The target was a type II toxin-antitoxin system HicA family toxin from Bradyrhizobium.

Target sequence: MSQIDKLKDSFGDCRGTYRYRDFERLITAMGFAQLRAGKTGGSRRKFMHGMTKSMIFLDEPHDGEMRPAMVRRLQEQLENLGLL

Starting nanobody, numbered sequentially along the chain: QVQLQESGGGLVQPGGSLRLSCTASESILRFNVMGWYRQISGKERELVARITSFGRTKDYSDSVKGRFTITRDNTKNTVYLQMNSLKRGDTAVYYCNAMSYYGNTPEEIWGQGTQVTVSS

This is the structural model for those sequences.
């Protein structure tokens, strides 16, 4: 819980890049699971929240760093869903 | 267990203002949504306002929109309800609420309530 709270705080207030691995840890702790889609579309990743069935999609960054535009989009999307 | 404590209720004249506070015993970042509900005597508890973790989304009931403002301070583990232009119909017990969707275990927590009375 304390580590997840730190990830949530760092992601929620982030204005720059964010490490993909940390984002993945955060949404997994929130109840998202990656759906089986294989490598269709290359880097495309699909996650579904188990309780609400809400879905998020993103391209996994090649260098492991999510760019600011992607971070902002996901912050807004997750808060609009009531999941952040 | 996390506890929510409301404060700031009281007696106020119509047209007056009050600010309610809800302080949690642990970090409020563990919750996805926090908000205020009220129970008017003889009626069911109803939504007043709610706010997401970083404030990007806020919702208000139609009866309070434009008069009430919900805010939060994550560093103080506190959610606020600023109530302006109060009417006699706003008289109720106001309850703080918090909701979490961690894993597959939803959690909902309520405070004990604070009385707001609008009367001349």
């Amino acid at each position: 819980m304390s580590q997840i709270d730190k990830l949530k705080d760092s992601f929620g207030d982030c204005r720059g890049t964010y490490r993909y691995r940390d984002f993945e840890r955060l949404i997994t702790a929130m109840g998202f699971a990656q759906l089986r889609a294989g490598k269709t579309g290359g880097s495309r990743r699909k996650f579904m929240h188990g309780m609400t069935k809400s879905m998020i999609f993103l391209d996994e960054p090649h260098d492991g760093e999510m760019r600011p535009a992607m971070v902002r989009r996901l912050q807004e999307q997750l808060e609009n869903l009531g999941l952040l | 267990q996390v506890q929510l404590q409301e404060s700031g209720g009281g007696l106020v004249q119509p047209g007056g203002s009050l600010r309610l506070s809800c302080t949690a015993s642990e970090s409020i970042l563990r919750f996805n949504v926090m908000g205020w509900y009220r129970q008017i005597s003889g009626k069911e508890r109803e939504l007043v306002a709610r706010i997401t973790s970083f404030g990007r989304t806020k919702d208000y009931s139609d009866s309070v929109k434009g008069r009430f403002t919900i805010t939060r301070d994550n560093t103080k583990n506190t959610v606020y309800l600023q109530m302006n232009s109060l009417k006699r119909g706003d008289t109720a017990v106001y309850y703080c609420n918090a909701m979490s969707y961690y894993g597959n275990t939803p959690e909902e927590i309520w405070g004990q309530g604070t009385q707001v009375t609008v009367s001349s």

All structures and binding effects here came from computation, not measurement.

Predicted affinity after Leu29Phe stood far below that of the starting design. The binder's Leu29, in CDR1, had rested against target Asp9 and hydrogen-bonded through its backbone to target Lys8. With phenylalanine, the complex could not be modelled reliably. A rigid ring may have been harder to fit against this helix than leucine. The swap was dropped.

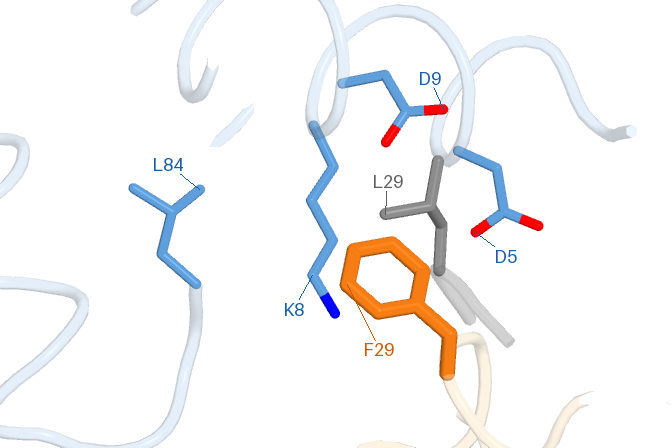
Leu29Phe near target Asp5, Lys8, Asp9 and Leu84, with the old side chain gray, the new one orange and target residues blue. Throughout, dashed lines are the polar contacts of just the one model drawn; the text counts only contacts that most of the models share.

In this binder, Thr57Met boosted predicted binding. Thr57, in CDR2, had made a hydrogen bond to target Asn80, whereas methionine only grazed Glu79 and Asn80. Those contacts did not explain the gain, though they suggested that the hydrogen bond was dispensable. This variant became the best design so far.

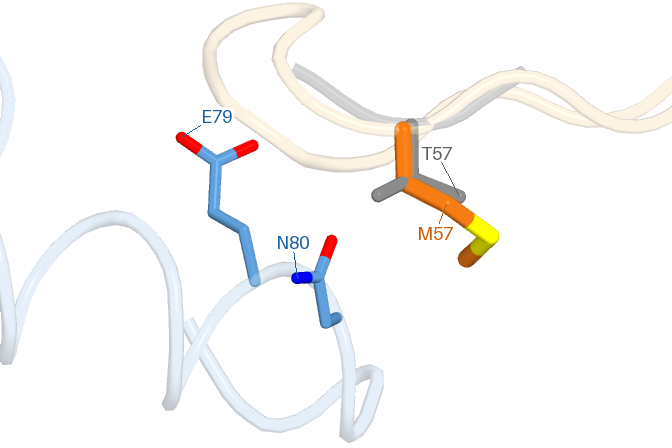
Thr57Met beside target Glu79 and Asn80.

Following Thr52Tyr, the target was expected to be bound far worse than by the best design so far. Thr52, in CDR2, had both hydrogen-bonded to and leaned against target Glu79. The tyrosine variant had no dependable binding geometry, probably because the space next to Glu79 could not take so large a side chain. Threonine stayed.

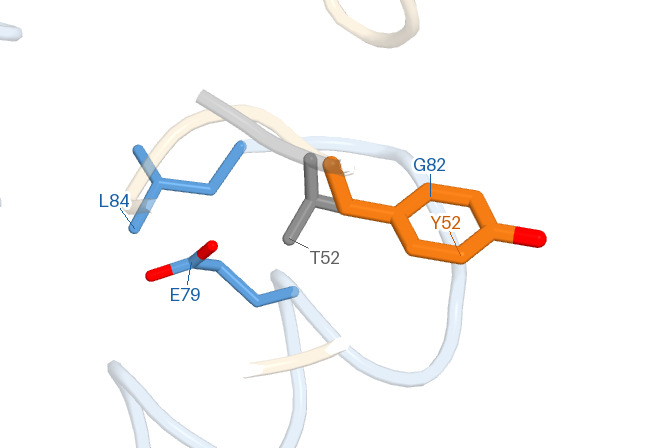
Thr52Tyr laid onto the earlier design's pose, with target Glu79, Gly82 and Leu84.

Applied to the best design so far, Asn32Phe strongly disfavored binding in the prediction. Asn32, in CDR1, had sat against Leu83 near the target's C-terminus and hydrogen-bonded to its backbone. Phenylalanine left the binder's placement uncertain. Its ring adds bulk and has no group to replace that bond, and either could have made it a poor fit. Asparagine was kept.

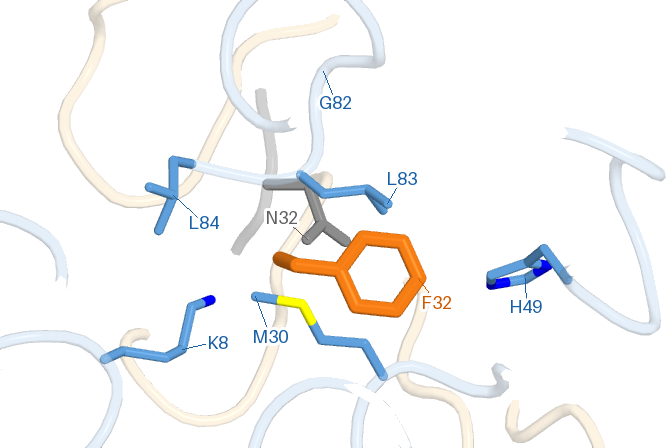
Asn32Phe among target Lys8, Met30, His49, Gly82, Leu83 and Leu84.

The Tyr101Lys variant was predicted to lose affinity for the target. Tyr101, in CDR3, had lain against target Met51 and Leu83, with a backbone hydrogen bond to His49. Lysine only brushed His49, Met51 and Gly82. The binder's Tyr102 picked up contact with target Lys8, but its Gly55 lost a backbone hydrogen bond to Glu79. A broad ring likely covered the greasy methionine and leucine better than a slim, charged chain could, and tyrosine stayed.

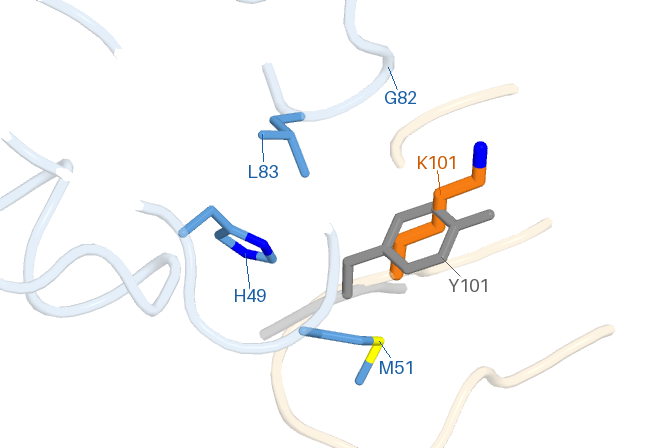
Tyr101Lys with target His49, Met51, Gly82 and Leu83.

So here was the deal with the Ser27Arg variant: it was predicted to bind the target worse. Ser27, in CDR1, had hardly reached target Met1 and Asp5. Arginine settled against Met1 and formed a salt bridge with Asp9, while the binder's Phe54 lost its own contact with Asp9. Exposed salt bridges often earn little, because both charges are already well solvated, and this one may have come at the expense of more useful packing. It was not carried forward.

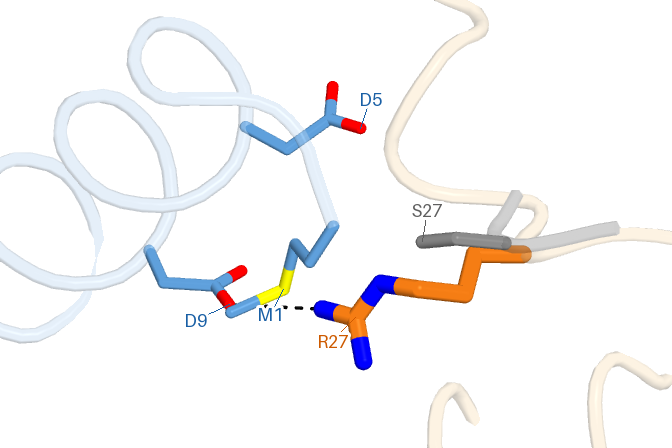
Ser27Arg with target Met1, Asp5 and Asp9.

Computed affinity after Arg30Tyr stood far below that of the best design so far. Arg30, in CDR1, had only skimmed target Asp5 and Lys8, yet the tyrosine variant gave no trustworthy complex. Such light contacts did not account for the drop. Arginine may have supported the loop's shape or offered longer-range attraction to the nearby aspartates, and it was retained.

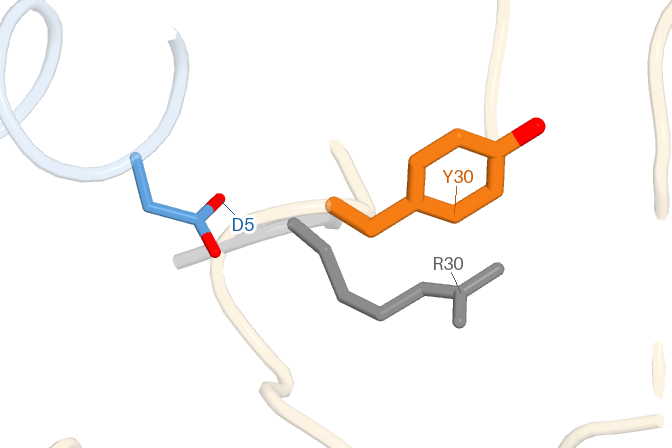
Arg30Tyr near target Asp5.

Leu29Phe, this time in the binder carrying Met57, again sharply reduced predicted binding. Where leucine had touched target Asp9, the ring spread across Asp5, Lys8 and Asp9 and kept the backbone bond to Lys8. Elsewhere, though, hydrogen bonds disappeared between binder Phe31 and target Lys8, binder Ser53 and target Leu84, and binder Phe54 and target Glu79. The ring seemed to gain local contact by nudging the rest of the interface out of register. Leucine stayed.

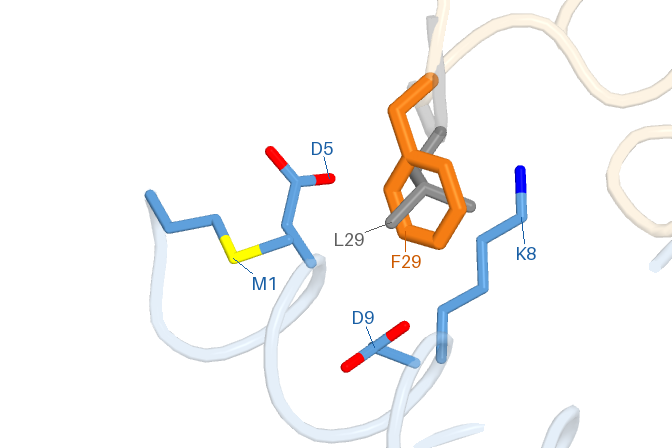
Leu29Phe with target Met1, Asp5, Lys8 and Asp9.

Following Gly55Gln, the target was predicted to be bound better than by the best design so far. This CDR2 position made a backbone hydrogen bond to target Glu79 both before and after. The binder's Gly103 regained a backbone-to-backbone bond with target Ala29, seen in the starting design, while its Phe31 lost the one to Lys8. Glutamine added no side-chain contact, so any benefit was probably indirect, perhaps a steadier loop. Gly55Gln+Thr57Met became the best design so far.

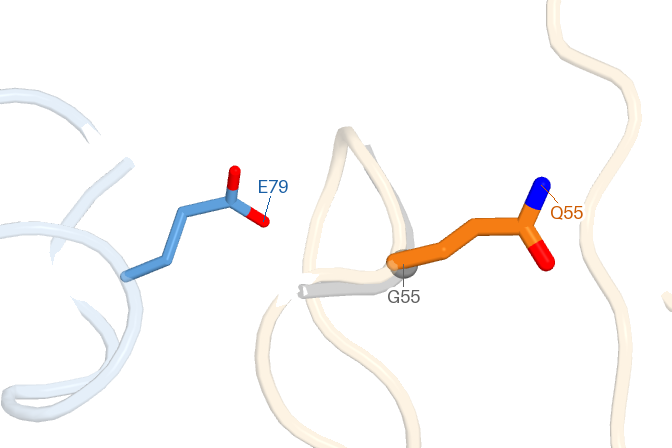
Gly55Gln beside target Glu79.

Applied to that design, Phe31Leu disfavored modelled binding. Both side chains at this CDR1 position made only marginal contact with target Lys8. The binder's Arg30 gained a hydrogen bond to target Ser2 and a salt bridge with Asp5, but its Leu29 came away from Asp9 and its Gly103 lost the bond to Ala29. The aromatic ring may have been bracing the binder's own loops. Phenylalanine was kept.

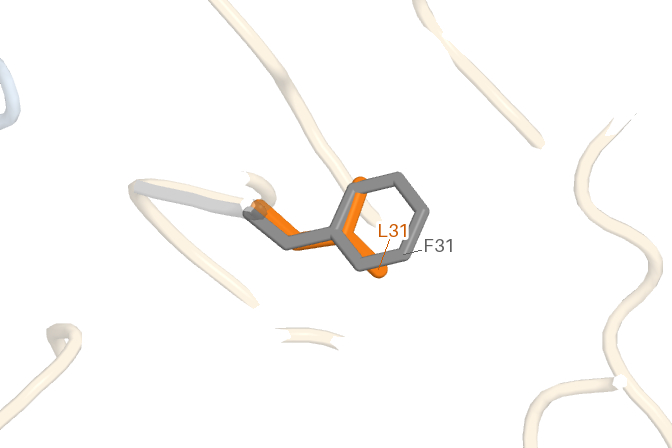
Phe31Leu, with no target residue close enough to be drawn.

The Thr52Gly variant was predicted to gain affinity for the target. Glycine gave up threonine's hydrogen bond and packing with target Glu79, leaving just a faint touch, and the binder's Phe54 also lost packing there. In exchange, binder Met57 now lay against Glu79 and bonded to it through the backbone, and binder Asn32 reached target Leu84. Removing the side chain plausibly let its neighbors settle closer, which also fit the poor result with tyrosine. Thr52Gly+Gly55Gln+Thr57Met became the best design so far.

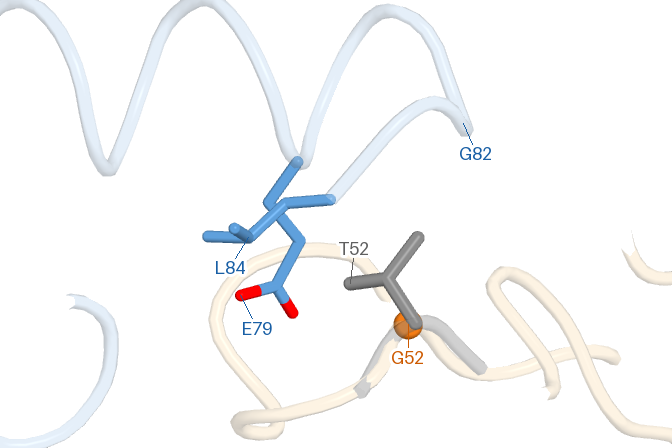
Thr52Gly with target Glu79, Gly82 and Leu84.

With the Phe54Tyr variant, the deal was that it bound the target far worse in the prediction. Phe54, in CDR2, had nestled among target Lys8, Asp9, Gly12, Asp13 and Leu84, its backbone bonded to Glu79. Adding just a hydroxyl left no convincing bound arrangement. The site may have been too snug for the extra oxygen, or unable to satisfy it once buried. The swap was discarded.

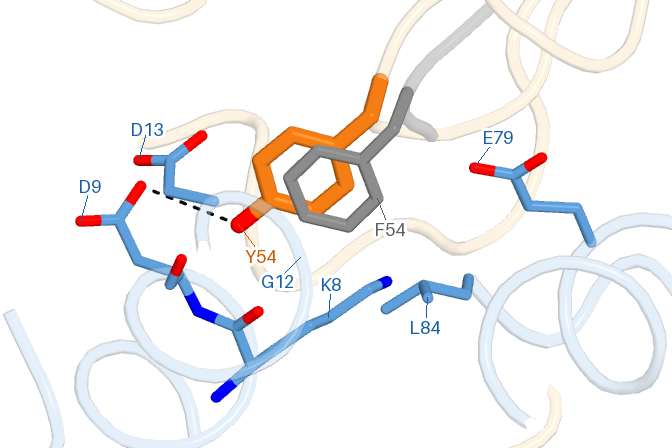
Phe54Tyr among target Lys8, Asp9, Gly12, Asp13, Glu79 and Leu84.

Expected affinity after Gln55Thr stood far below that of the best design so far. Gln55 had held target Glu79 through its backbone, and with threonine the binding mode was unresolved. Since both glycine and glutamine had been accommodated, threonine's branch next to the backbone may have opposed the turn that this bond required. Glutamine stayed.

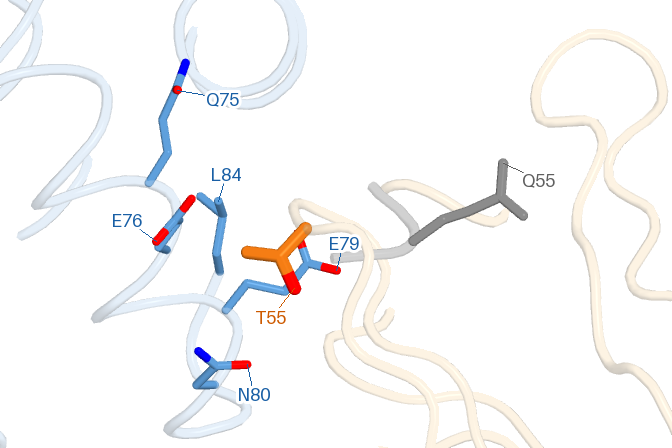
Gln55Thr laid onto the earlier design's pose, with target Gln75, Glu76, Glu79, Asn80 and Leu84.

In this binder, Met57Val greatly reduced computed binding. Met57 had been lying along target Glu79 and Asn80, with a backbone bond to Glu79, and the valine variant could not be placed with any certainty. Branching alone was an unlikely cause, since similarly shaped threonine had been tolerated in the starting design. Valine perhaps suffered from having neither methionine's reach nor threonine's hydroxyl. Methionine was retained.

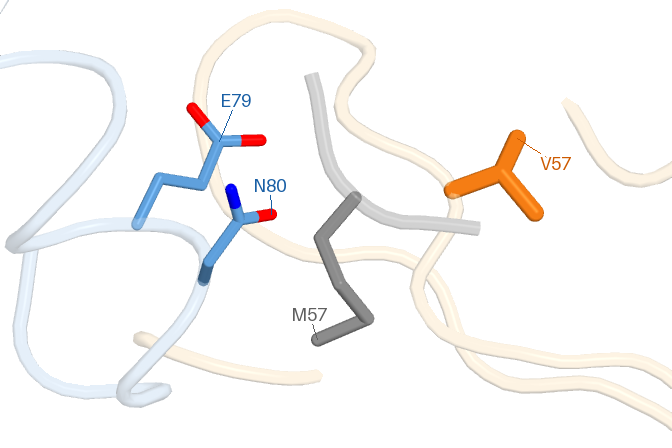
Met57Val laid onto the earlier design's pose, with target Glu79 and Asn80.

Following Phe31Trp, the target was predicted to be bound about as well as by the best design so far. Tryptophan, like phenylalanine, scarcely met target Lys8. Together with the leucine result, this suggested that an aromatic ring helped here as structural support, with nothing extra to gain from a larger one. Phe31 stayed.

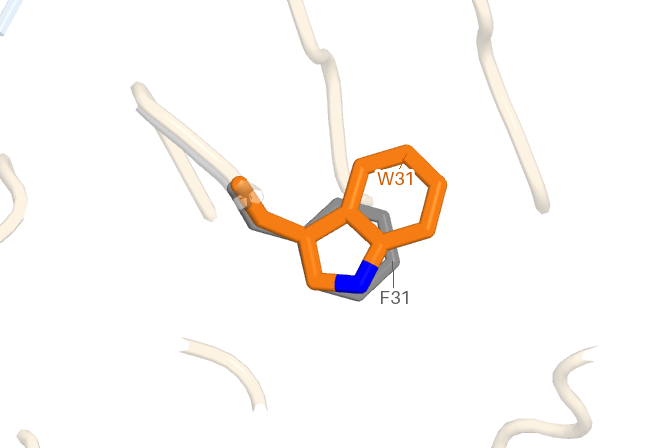
Phe31Trp, with no target residue near enough to be shown.

Applied to the best design so far, Phe54Leu heavily disfavored predicted binding. In place of phenylalanine's fit between the target's Lys8 to Asp13 stretch and Leu84, there was no reliable complex to inspect. Leucine is hydrophobic too, but shorter and not flat, so it probably underfilled the site. Alongside the tyrosine result, this pointed to a need for close shape matching, and Phe54 was kept.

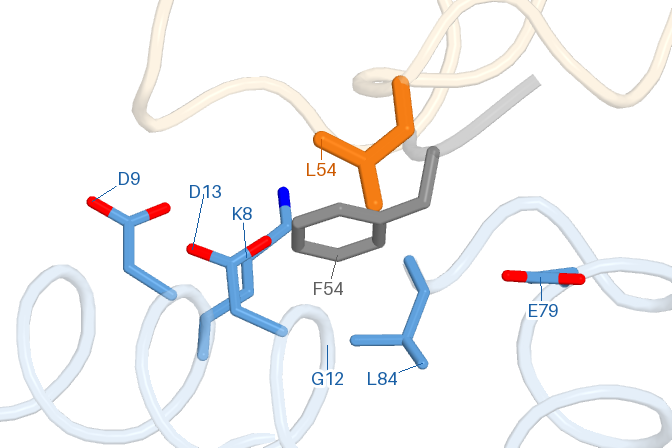
Phe54Leu among target Lys8, Asp9, Gly12, Asp13, Glu79 and Leu84.

The Arg56Lys variant was predicted to lose much of its affinity for the target. Arg56, in CDR2, had hydrogen-bonded to target Gln75 and the backbone of Gly12, run alongside Gln75, Glu76 and Glu79, and held Glu79 by both a salt bridge and a backbone bond. Lysine gave no credible docking. It keeps the charge, but its single amine probably could not span the partners reached by arginine's broad guanidinium group. Arginine stayed.

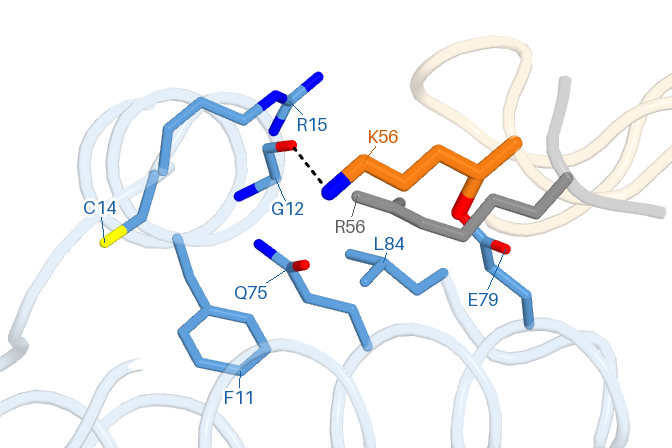
Arg56Lys with target Gly12, Gln75, Glu79 and their neighbors.

The best design overall was Thr52Gly+Gly55Gln+Thr57Met, with all its changes in CDR2. It had a confidently modelled interface and was predicted to bind far better than the start.

Final sequence: QVQLQESGGGLVQPGGSLRLSCTASESILRFNVMGWYRQISGKERELVARIGSFQRMKDYSDSVKGRFTITRDNTKNTVYLQMNSLKRGDTAVYYCNAMSYYGNTPEEIWGQGTQVTVSS

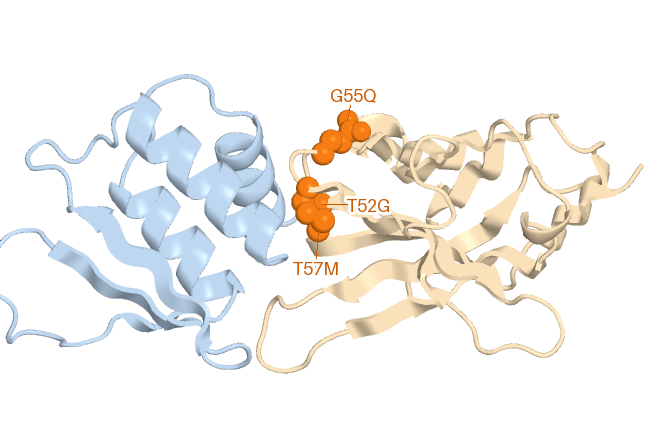
The final complex, with the target pale blue, the binder pale orange and the side chains that differ from the start as orange spheres.

For this target, the predictions favored an interface centered on CDR2. They called for phenylalanine at binder position 54, between the target's Lys8 to Asp13 stretch and Leu84, and arginine at 56, linking target Gly12, Gln75 and Glu79. Around those, they preferred glycine at 52, glutamine at 55 and long, flexible methionine at 57, with the backbone from 54 to 57 hydrogen-bonding to Glu79. Binder Ser53, never varied, bonded to target Lys8 and Leu84.

On the flanks, they favored leucine at binder position 29 against the target's first helix, arginine at 30, an aromatic at 31, small polar asparagine at 32 for the target's C-terminal backbone, and tyrosine at 101 over target Met51 and Leu83. They argued against bulky rings at 29, 32 and 52, tyrosine at 30, threonine at 55, valine at 57, lysine at 101 and even the conservative replacements tried at 54 and 56. Extra contacts at the rim, such as Arg27's salt bridge, were not favored when packing or hydrogen bonds elsewhere were lost along the way.